The target is an Arm DNA-binding domain-containing protein from Vibrio.

Target sequence: MVESKNSKPLTNRAIETLTTKKGVMADVGENRGLRIACGKTGRKTFTYRFRSPENEGKITQIKLGVFPELSLEQARIKLREFNAMRDAGICPKAELDRIEEERRKS

Starting nanobody sequence: QVQLVESGGGLVQPGGSLRLSCAASGFTLDPYSVNWYRQVPGQGLEWVTSIFRSGTAYYADSVKGRFTVSRDNPKSTVSLQMNSLKPEDTGVYYCMALDLIRTLGAHWGQGTQVTVSS

Predicted structure:
């Protein structure tokens, strides 16, 4: 039995019409892990949801930014950088924490 | 005080080459992905290429094989080598640095004009 595939790539038009009642939308393919949701104030926030390469693959999220200040294309750029980290066995959350710590050492 | 500055634009014949530079002032590019866009007459703003912190680069189909992006993290610069230029490449080229760490923070340059004409 093959489950129906009804996931579609995110589009600017779909994001522009997103409301709180439509729930969370997710991207597909190379952009897997990219999600966007509309809060009560109408604010549309991109997140990156991924399985960490550490601790048995726990599901983790990182906030990417708010649409339209962060465009769909910009969100996809951030996501692809994080996906490259995961492909190398690096947890994106841990890497961000390390970079913040390096800023403090001086 | 934070600035991105593009340079290297100019007038060139079809088939010619130009090398654009994007330099950060007041900050370092190390934690940023860097992206090139162009404003093409009659077409609005078009994504051209991205280079990630790791050095991995992606290109729009219209420029693959002709353009090469590279970064020099010690100098906080990114370069865009443009070869085999066509009239369709005419436009104002902007670099944009996207902060991977912060939820806000795209820095845009003011642009450099590239004109490809006989």
């Amino acid at each position: 039995m093959v489950e129906s595939k009804n996931s579609k790539p995110l589009t600017n038009r779909a994001i522009e019409t997103l409301t709180t009642k439509k729930g969370v939308m997710a991207d597909v393919g190379e952009n897997r892990g990219l999600r966007i949701a509309c809060g009560k104030t109408g604010r549309k926030t991109f997140t990156y949801r991924f399985r960490s390469p550490e601790n048995e693959g726990k599901i983790t999220q990182i906030k990417l930014g708010v649409f339209p200040e962060l465009s769909l294309e910009q969100a996809r750029i951030k996501l692809r950088e994080f996906n490259a980290m995961r492909d190398a066995g690096i947890c994106p959350k841990a890497e961000l924490d390390r970079i913040e710590e390096e800023r403090r050492k001086s | 005080q934070v600035q991105l500055v593009e340079s290297g634009g100019g007038l060139v014949q079809p088939g010619g080459s130009l090398r654009l530079s994007c330099a950060a002032s007041g900050f370092t590019l190390d934690p940023y992905s860097v992206n090139w866009y162009r404003q093409v007459p009659g077409q609005g703003l078009e994504w051209v290429t991205s280079i990630f912190r790791s050095g991995t680069a992606y290109y729009a189909d219209s420029v693959k094989g002709r353009f090469t992006v590279s970064r020099d993290n010690p100098k906080s610069t990114v370069s865009l080598q443009m070869n085999s230029l066509k009239p369709e490449d005419t436009g104002v080229y902007y670099c944009m640095a996207l902060d991977l760490i912060r939820t806000l923070g795209a820095h845009w340059g003011q642009g450099t004009q590239v004109t490809v004409s006989s």

All the structures here, and every gain, loss or neutral result, are computational estimates rather than measurements.

## P31Y

Estimate whether P31Y improves, impairs, or maintains binding. Counting residues straight along the chain, Pro31 sits in CDR1, the first of the nanobody's three binding loops, and has no lasting contact with the target.

It likely improves binding, and the predicted gain is large. Tyr31 now rests against the target's Ile99 and Arg103, where proline reaches nothing. A plausible reason is size: the larger aromatic side chain can cover a surface that proline leaves bare. This mutant becomes the template.

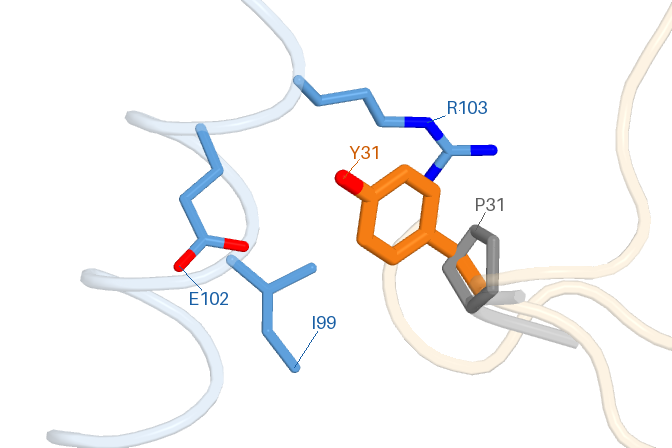
Close-up of P31Y with the target's Ile99, Glu102 and Arg103; the old side chain is gray, the new one orange and the target's residues blue. In every panel, a dashed line is a polar contact in that particular model; the text follows the consensus of the predictions, so the two can differ.

## S54L, L104Y and G105P

Any binding penalty from combining S54L, L104Y and G105P? In the template, Ser54 in CDR2 only grazes the target's Glu81, Leu104 in CDR3 makes slight contact with Glu69, and Gly105 beside it touches nothing steadily.

None is expected; the trio is a plain bonus in the prediction. Yet the new residues do little themselves: Leu54 just reaches the target's Ile90, while Tyr104 and Pro105 have no steady contact. The visible gains are elsewhere. The binder's Tyr31 now hydrogen-bonds to Glu102, Tyr58 lies over Arg80 and Ile101 meets Leu96, though Thr103 leaves Leu64. Which mutation matters can't be told, so all three pass together into the new template.

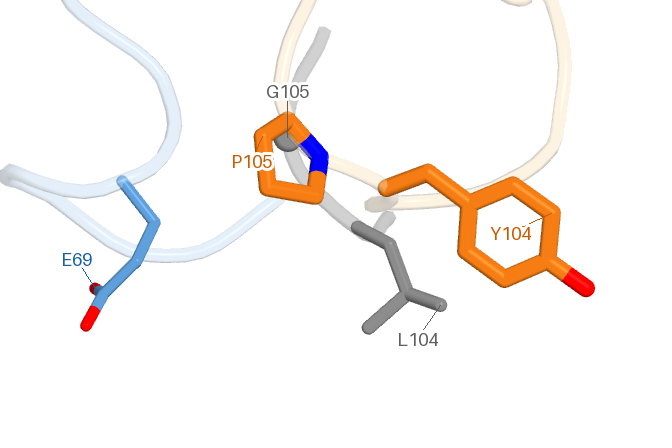
Close-up of L104Y and G105P, with the target's Glu69 drawn.

## V34I, R53V and R102G

Would V34I, R53V and R102G together tighten or loosen the grip on the target? Val34 in CDR1 has no steady contact. Arg53 in CDR2 is busy: its backbone hydrogen-bonds to the target's Glu81, and its side chain forms a salt bridge with Glu95 and lies against Ile99, though close to the like-charged Arg98. Arg102 in CDR3 has a backbone hydrogen bond to Lys78, a salt bridge with Glu100, and contact with Arg103, another like charge.

Loosen it, by the prediction, and plainly so. Val53 keeps the backbone hydrogen bond and touches Glu81, but the salt bridge with Glu95 is gone. Gly102 keeps only its backbone bond to Lys78, and Ile34 still reaches nothing. Losing two charge pairings may explain the drop, but the trio can't show which loss counts. The template stays as it was.

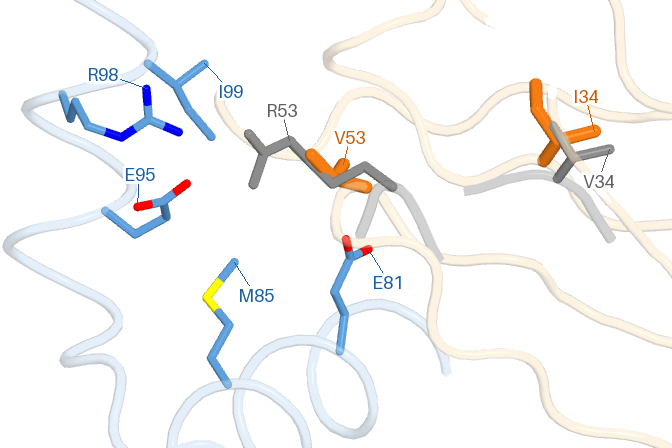
Close-up of R53V and V34I, with the target's Glu81, Met85, Glu95, Arg98 and Ile99 drawn.

## R53V

Does R53V by itself improve, impair, or maintain binding? The template still has Arg53, with its backbone hydrogen bond to the target's Glu81, its salt bridge with Glu95 and its contact with Ile99.

It likely impairs binding, again plainly. Val53 holds the backbone bond and rests on Glu81. Nearby, the binder's Leu54 picks up Met85, and Tyr58 trades Arg80 for Ala84. These shifts don't appear to make up for what goes missing. Valine has no charge to offer Glu95, which is the likeliest reason. With nothing else changed, the predicted loss belongs to this mutation, and the template is kept.

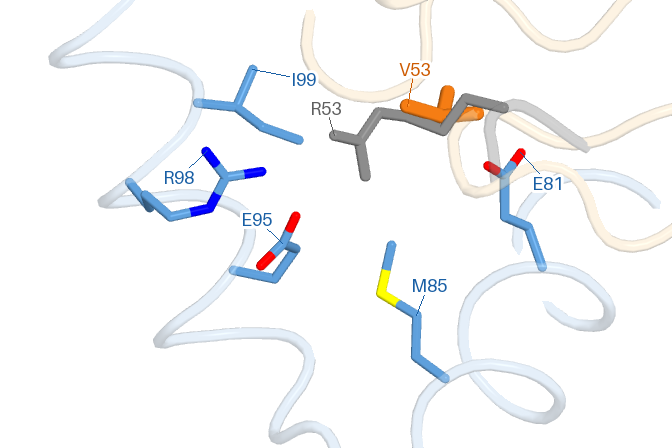
Close-up of R53V alone, with the target's Glu81, Met85, Glu95, Arg98 and Ile99 drawn.

## F52Y, M96L and L100I

Any binding penalty from F52Y, M96L and L100I? Phe52 in CDR2 lies across the target's Arg80 and Glu81. Met96, at the start of CDR3, has only slight contact with Gln74 and Ile77. Leu100, further along that loop, nestles among Glu81, Phe82 and Leu96.

Yes, a penalty, and a large one in the prediction. The contacts don't account for it. Tyr52 still covers Arg80 and Glu81, and its side chain even adds a hydrogen bond to the backbone of Ile77. Leu96 of the binder grazes Gln74 alone, and Ile100 swaps Phe82 for Ile99. Mild as these swaps look, something in the set costs a great deal, and it isn't clear which. The template doesn't change.

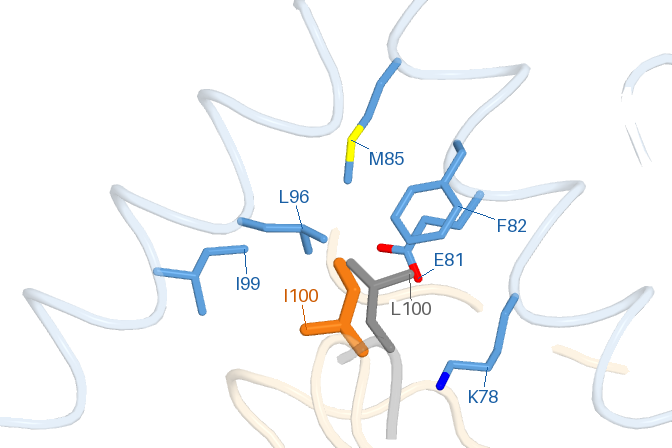
Close-up of L100I, with the target's Lys78, Glu81, Phe82, Met85, Leu96 and Ile99 drawn.

## F52N, L98H and R102F

Would F52N, L98H and R102F tighten or loosen the grip? Phe52 covers the target's Arg80 and Glu81. Leu98 in CDR3 is buried against Gln74, Ile77 and Lys78. Arg102 pairs with Glu100, touches Arg103 and hydrogen-bonds to Lys78 through its backbone.

Loosen it, with a large predicted loss. The model no longer places this binder reliably, so no new contacts can be read. Asparagine and histidine are both more polar than the residues they replace, which may suit these greasy contacts poorly. The three effects can't be separated, and the template carries on unchanged.

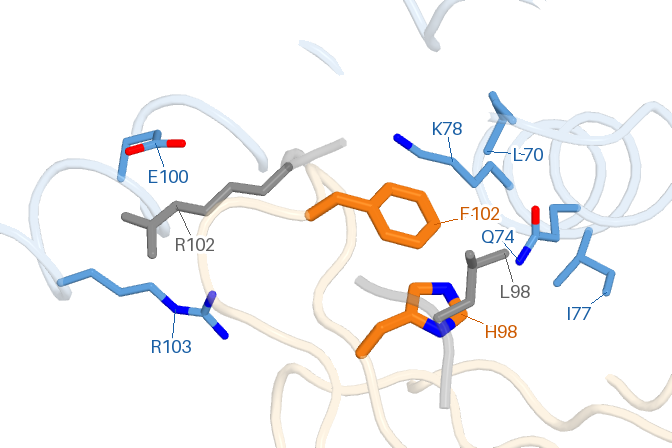
Close-up of R102F and L98H, with the target's Leu70, Gln74, Ile77, Lys78, Glu100 and Arg103 drawn.

## Y31L, L100Y and R102Y

Estimate whether Y31L, L100Y and R102Y improve, impair, or maintain binding. Tyr31 touches the target's Ile99 and Arg103 and hydrogen-bonds to Glu102. Leu100 sits among Glu81, Phe82 and Leu96, and Arg102 has its salt bridge with Glu100 and backbone bond to Lys78.

They likely impair it, by a wide predicted margin. Here too the modelled complex is too uncertain to say what the new side chains touch. One possible factor is that leucine at 31 can't form a side-chain hydrogen bond with Glu102, but the other two mutations may matter as much. The template remains in place.

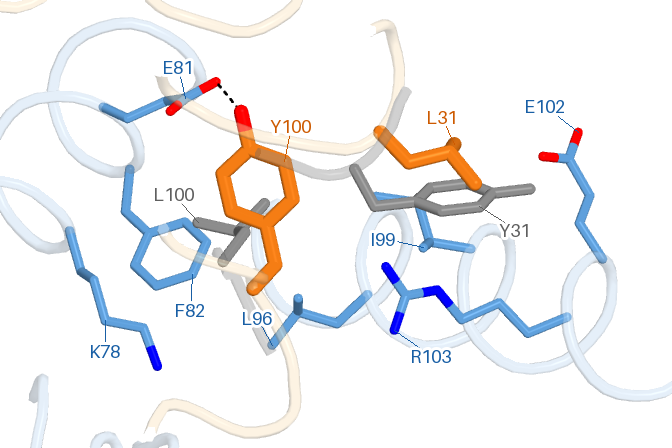
Close-up of L100Y and Y31L, with the target's Lys78, Glu81, Phe82, Leu96, Ile99, Glu102 and Arg103 drawn.

## D99S

Any binding penalty from D99S? Asp99 in CDR3 does two things: its backbone hydrogen-bonds to the target's Lys78, and its side chain forms a salt bridge with Arg103.

None, and no bonus either, according to the prediction. Ser99 keeps the backbone bond but has no charge to pair with Arg103. The binder's Ile101 also loses its contacts with Leu96 and Glu100. Since the estimate hardly moves, the salt bridge probably adds little overall. The template still has Asp99.

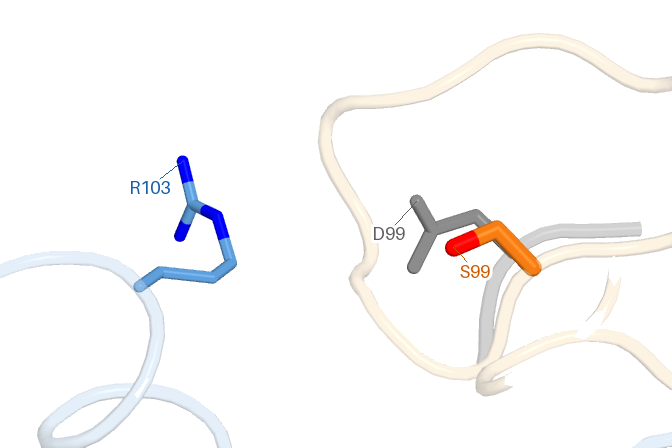
Close-up of D99S, with the target's Arg103 drawn.

## R53D

Would R53D tighten or loosen the grip on the target? This mutation reverses the charge at Arg53, the residue that pairs with the target's Glu95, lies against Ile99 and hydrogen-bonds to Glu81 through its backbone.

Loosen it, and the predicted loss is large. Asp53 keeps only the backbone bond to Glu81. Other contacts go as well: the binder's Tyr58 leaves Arg80, Asp99 loses its backbone bond to Lys78, and Ile101 leaves Leu96. The likely reason is charge, since a negative side chain can't pair with the negative Glu95. The template keeps its arginine.

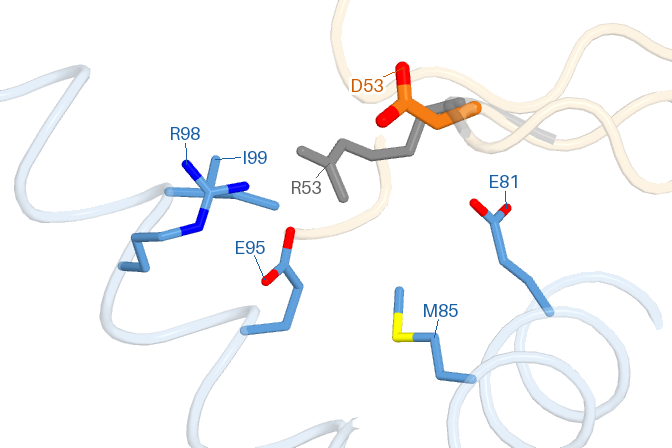
Close-up of R53D, with the target's Glu81, Met85, Glu95, Arg98 and Ile99 drawn.

## T28P, Y32N and R102P

Do T28P, Y32N and R102P improve, impair, or maintain binding? In CDR1, Thr28 has no steady contact and Tyr32 merely brushes the target's Arg103. In CDR3, Arg102 has a salt bridge with Glu100 and a backbone bond to Lys78, but also lies close to the like-charged Arg103.

They likely improve it, by a plain predicted step. Pro102 now rests on Leu64, Pro28 lightly touches Arg103, and Asn32 touches nothing steadily. Around them, the binder's Leu100 gains Lys78 and Tyr104 settles on Arg103, while Ile101 leaves Ile99 and Thr103 leaves Gly65. Removing a positive charge from beside Arg103 may help, though it also costs the pairing with Glu100. The credit belongs to the set, and all three mutations enter the new template.

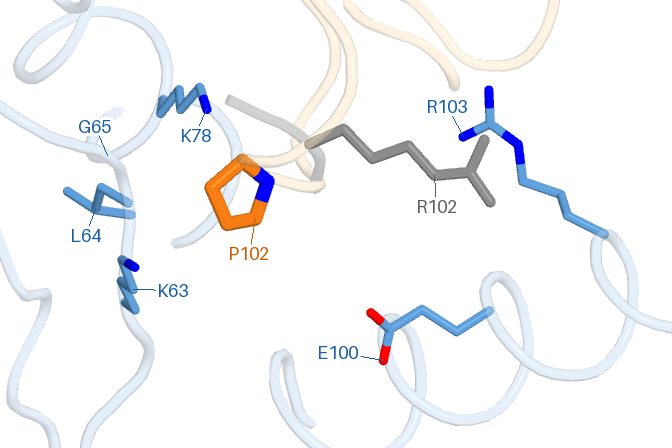
Close-up of R102P, with the target's Lys63, Leu64, Gly65, Lys78, Glu100 and Arg103 drawn.

## F52H, I101R and P102I

Any binding penalty from F52H, I101R and P102I? In the current template, Phe52 spans the target's Arg80, Glu81 and Ala84, Ile101 in CDR3 lies against Glu100, and Pro102 rests on Leu64.

Yes, a penalty, predicted to be large. No dependable placement comes out of the model, so the new contacts stay unknown. Histidine is more polar than phenylalanine and may cover that patch less well, but the arginine or the isoleucine could equally be at fault. The template is retained.

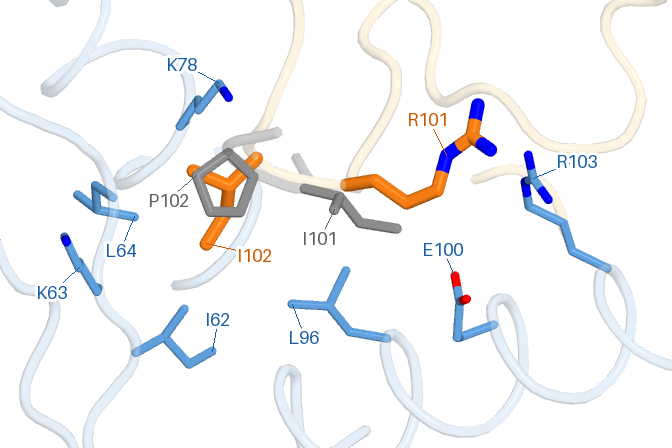
Close-up of I101R and P102I, with the target's Ile62, Lys63, Leu64, Lys78, Leu96, Glu100 and Arg103 drawn.

## S33R, L54T and I101K

Would S33R, L54T and I101K tighten or loosen the grip? Ser33 in CDR1 just meets the target's Ile77 and Glu81, Leu54 in CDR2 skims Ile90, and Ile101 lies against Glu100.

Loosen it, with another large loss expected. The binder's position is again unresolved, so there are no new contacts to describe. Two long, charged side chains may be hard to accommodate where a small serine and a greasy isoleucine sat. Neither is tested alone here, and the template is unaltered.

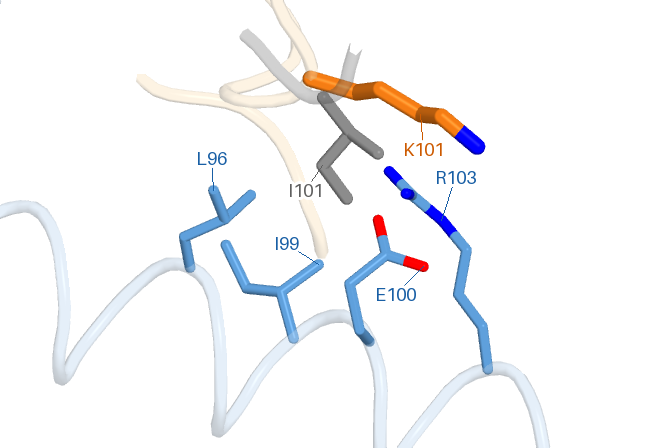
Close-up of I101K, with the target's Leu96, Ile99, Glu100 and Arg103 drawn.

## F52L, Y58T and Y104R

Estimate whether F52L, Y58T and Y104R improve, impair, or maintain binding. Phe52 covers the target's Arg80, Glu81 and Ala84, Tyr58 in CDR2 also lies on Arg80, and Tyr104 rests on Arg103.

They likely impair it, plainly rather than drastically. Leu52 keeps Arg80 and Glu81 but loses Ala84, Thr58 touches nothing steadily, and Arg104 stays on Arg103 despite the like charge. The binder's Ser33 gains a backbone bond to Glu81 and Leu100 gains Met85, but Asn35 leaves Ile77 and Arg53 leaves Ile99. Three aromatic rings are lost at once, which may well be the reason, though their shares are unknown. The template holds.

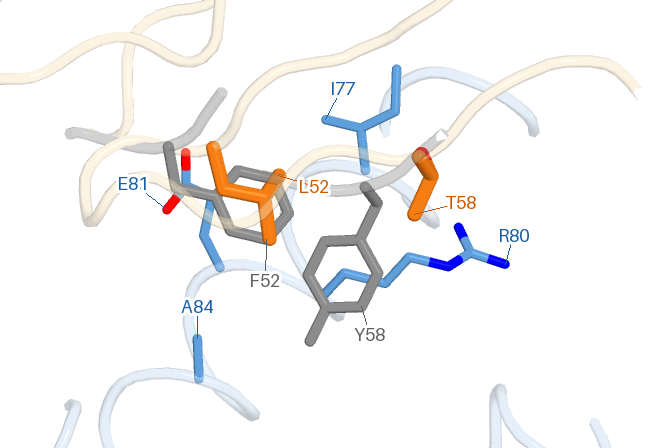
Close-up of F52L and Y58T, with the target's Ile77, Arg80, Glu81 and Ala84 drawn.

## L98V

Any binding penalty from L98V? Leu98 reaches the target's Gln74, Ile77 and Lys78, and this mutation only trims it to a slightly smaller greasy residue.

Yes, a penalty, and a large one for so small a change, if the prediction holds. Val98 touches Lys78 alone, and the neighboring Leu100 loses its own contact with Lys78. Valine is shorter, so it probably can't fill the space that leucine does. No other mutation shares the blame. The template keeps Leu98.

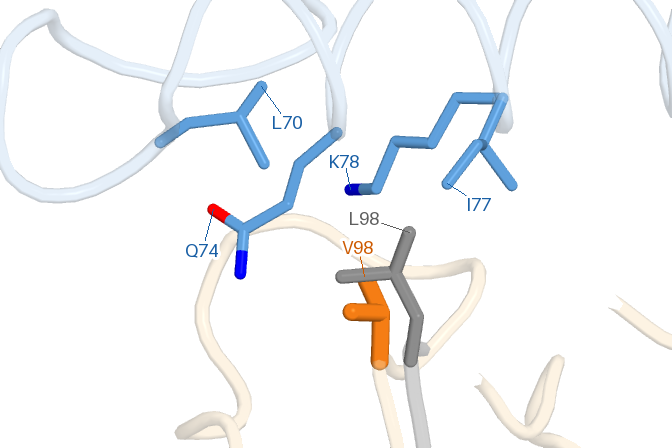
Close-up of L98V, with the target's Leu70, Gln74, Ile77 and Lys78 drawn.

## F52W, L98R and L100M

Would F52W, L98R and L100M tighten or loosen the grip on the target? All three residues are greasy and well engaged: Phe52 with the target's Arg80, Glu81 and Ala84, Leu98 with Gln74, Ile77 and Lys78, and Leu100 with Lys78, Glu81, Phe82 and Leu96.

Loosen it, by a large predicted amount. The model can't fix the binder in place, leaving the new contacts undefined. Arginine at 98 would bring a positive charge to a spot beside Lys78, a likely source of trouble, but the other two mutations aren't cleared. The template is not replaced.

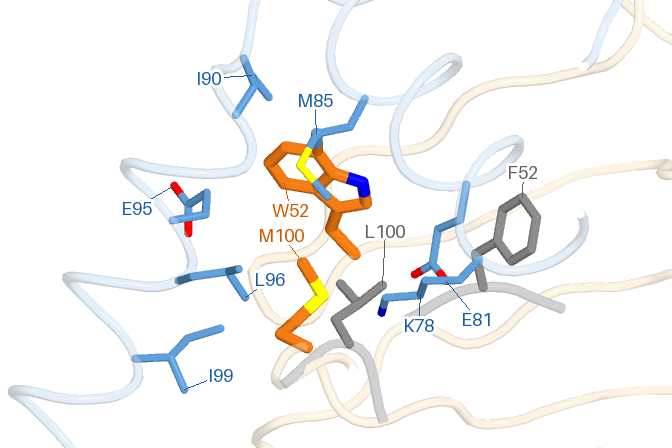
Close-up of L100M and F52W, with the target's Lys78, Glu81, Met85, Ile90, Glu95, Leu96 and Ile99 drawn.

## I101L

Does I101L improve, impair, or maintain binding? Ile101 lies against the target's Glu100, and leucine is a greasy residue of the same size.

It likely maintains it. Leu101 touches Leu96 and Arg103 as well as Glu100, while the binder's Leu100 trades Lys78 for Met85 and Pro102 leaves Leu64. Gains and losses seem to cancel, as they might for such similar side chains. The template keeps isoleucine.

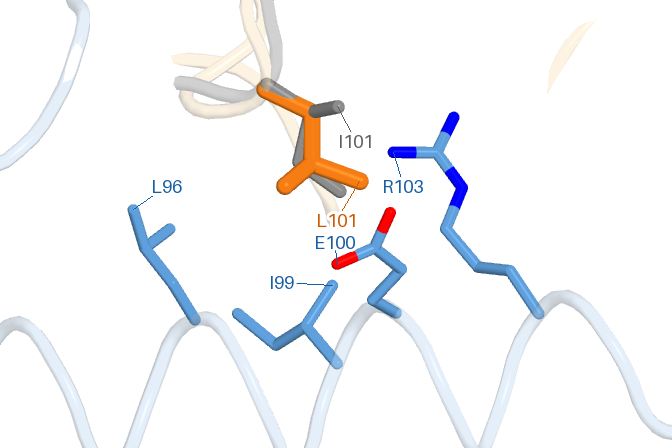
Close-up of I101L, with the target's Leu96, Ile99, Glu100 and Arg103 drawn.

## Y58L, M96N and D99E

Any binding penalty from Y58L, M96N and D99E? Tyr58 lies on the target's Arg80, Met96 has slight contact with Gln74 and Ile77, and Asp99 pairs with Arg103 while its backbone bonds to Lys78.

Yes, a penalty, and the predicted drop is large. Glu99 keeps both of Asp99's interactions, Leu58 stays on Arg80, and Asn96 still grazes Gln74. The binder's Ile101 gains Ile99, but Tyr31 loses its hydrogen bond to Glu102. That one loss hardly explains so large a drop, and the set can't be untangled. The template stands.

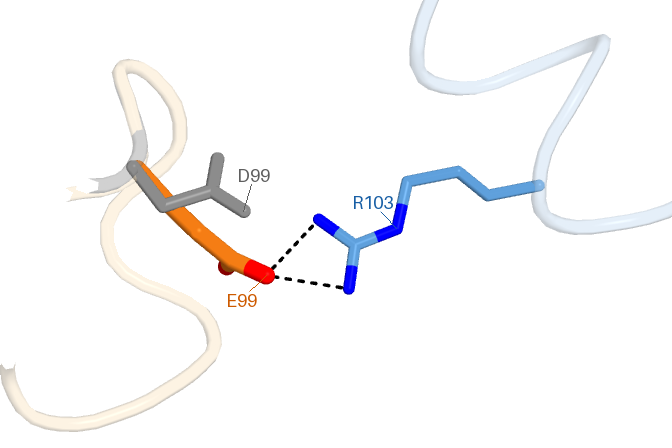
Close-up of D99E, with the target's Arg103 drawn.

## The best design

Which design comes out on top? It is the mutant that added T28P, Y32N and R102P to the earlier P31Y, S54L, L104Y and G105P. It is predicted to bind far better than the starting nanobody, and its modelled interface is confident.

Final nanobody sequence: QVQLVESGGGLVQPGGSLRLSCAASGFPLDYNSVNWYRQVPGQGLEWVTSIFRLGTAYYADSVKGRFTVSRDNPKSTVSLQMNSLKPEDTGVYYCMALDLIPTYPAHWGQGTQVTVSS

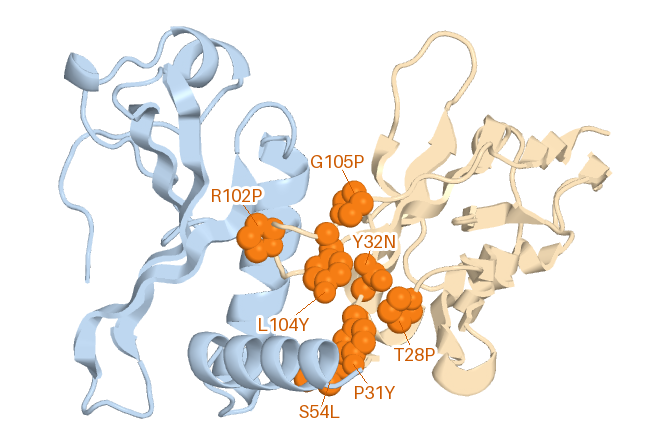
The whole final complex, with the target in pale blue, the binder in pale orange, and the side chains that differ from the start as orange spheres.

## What this target wants from a binder

Which positions carry the interface? The clearest evidence is at 53 and 98, where single mutations were tried. The predictions favor arginine at 53, whose positive charge pairs with the target's Glu95: valine costs binding and aspartate costs more. They favor leucine at 98, against Gln74, Ile77 and Lys78, where even valine is too small.

What about the other contacts? Tyrosine at 31 brings a large predicted gain by reaching Ile99 and Arg103. Phenylalanine at 52 and leucine at 100 look worth keeping, since every set that replaced them did worse, but neither was tested alone. The same caution applies to Tyr58 on Arg80. Proline at 102 arrived in a set that helped, so its own share is unknown.

Where is there freedom? Position 99 tolerates serine, which suggests that its backbone bond to Lys78 matters more than its charge. Position 101 accepts either isoleucine or leucine.

What is best avoided? The predictions speak most firmly against a negative charge at 53 and a shortened side chain at 98. Polar or charged replacements at 52, 98 and 101 also look risky, although they were only seen alongside other mutations.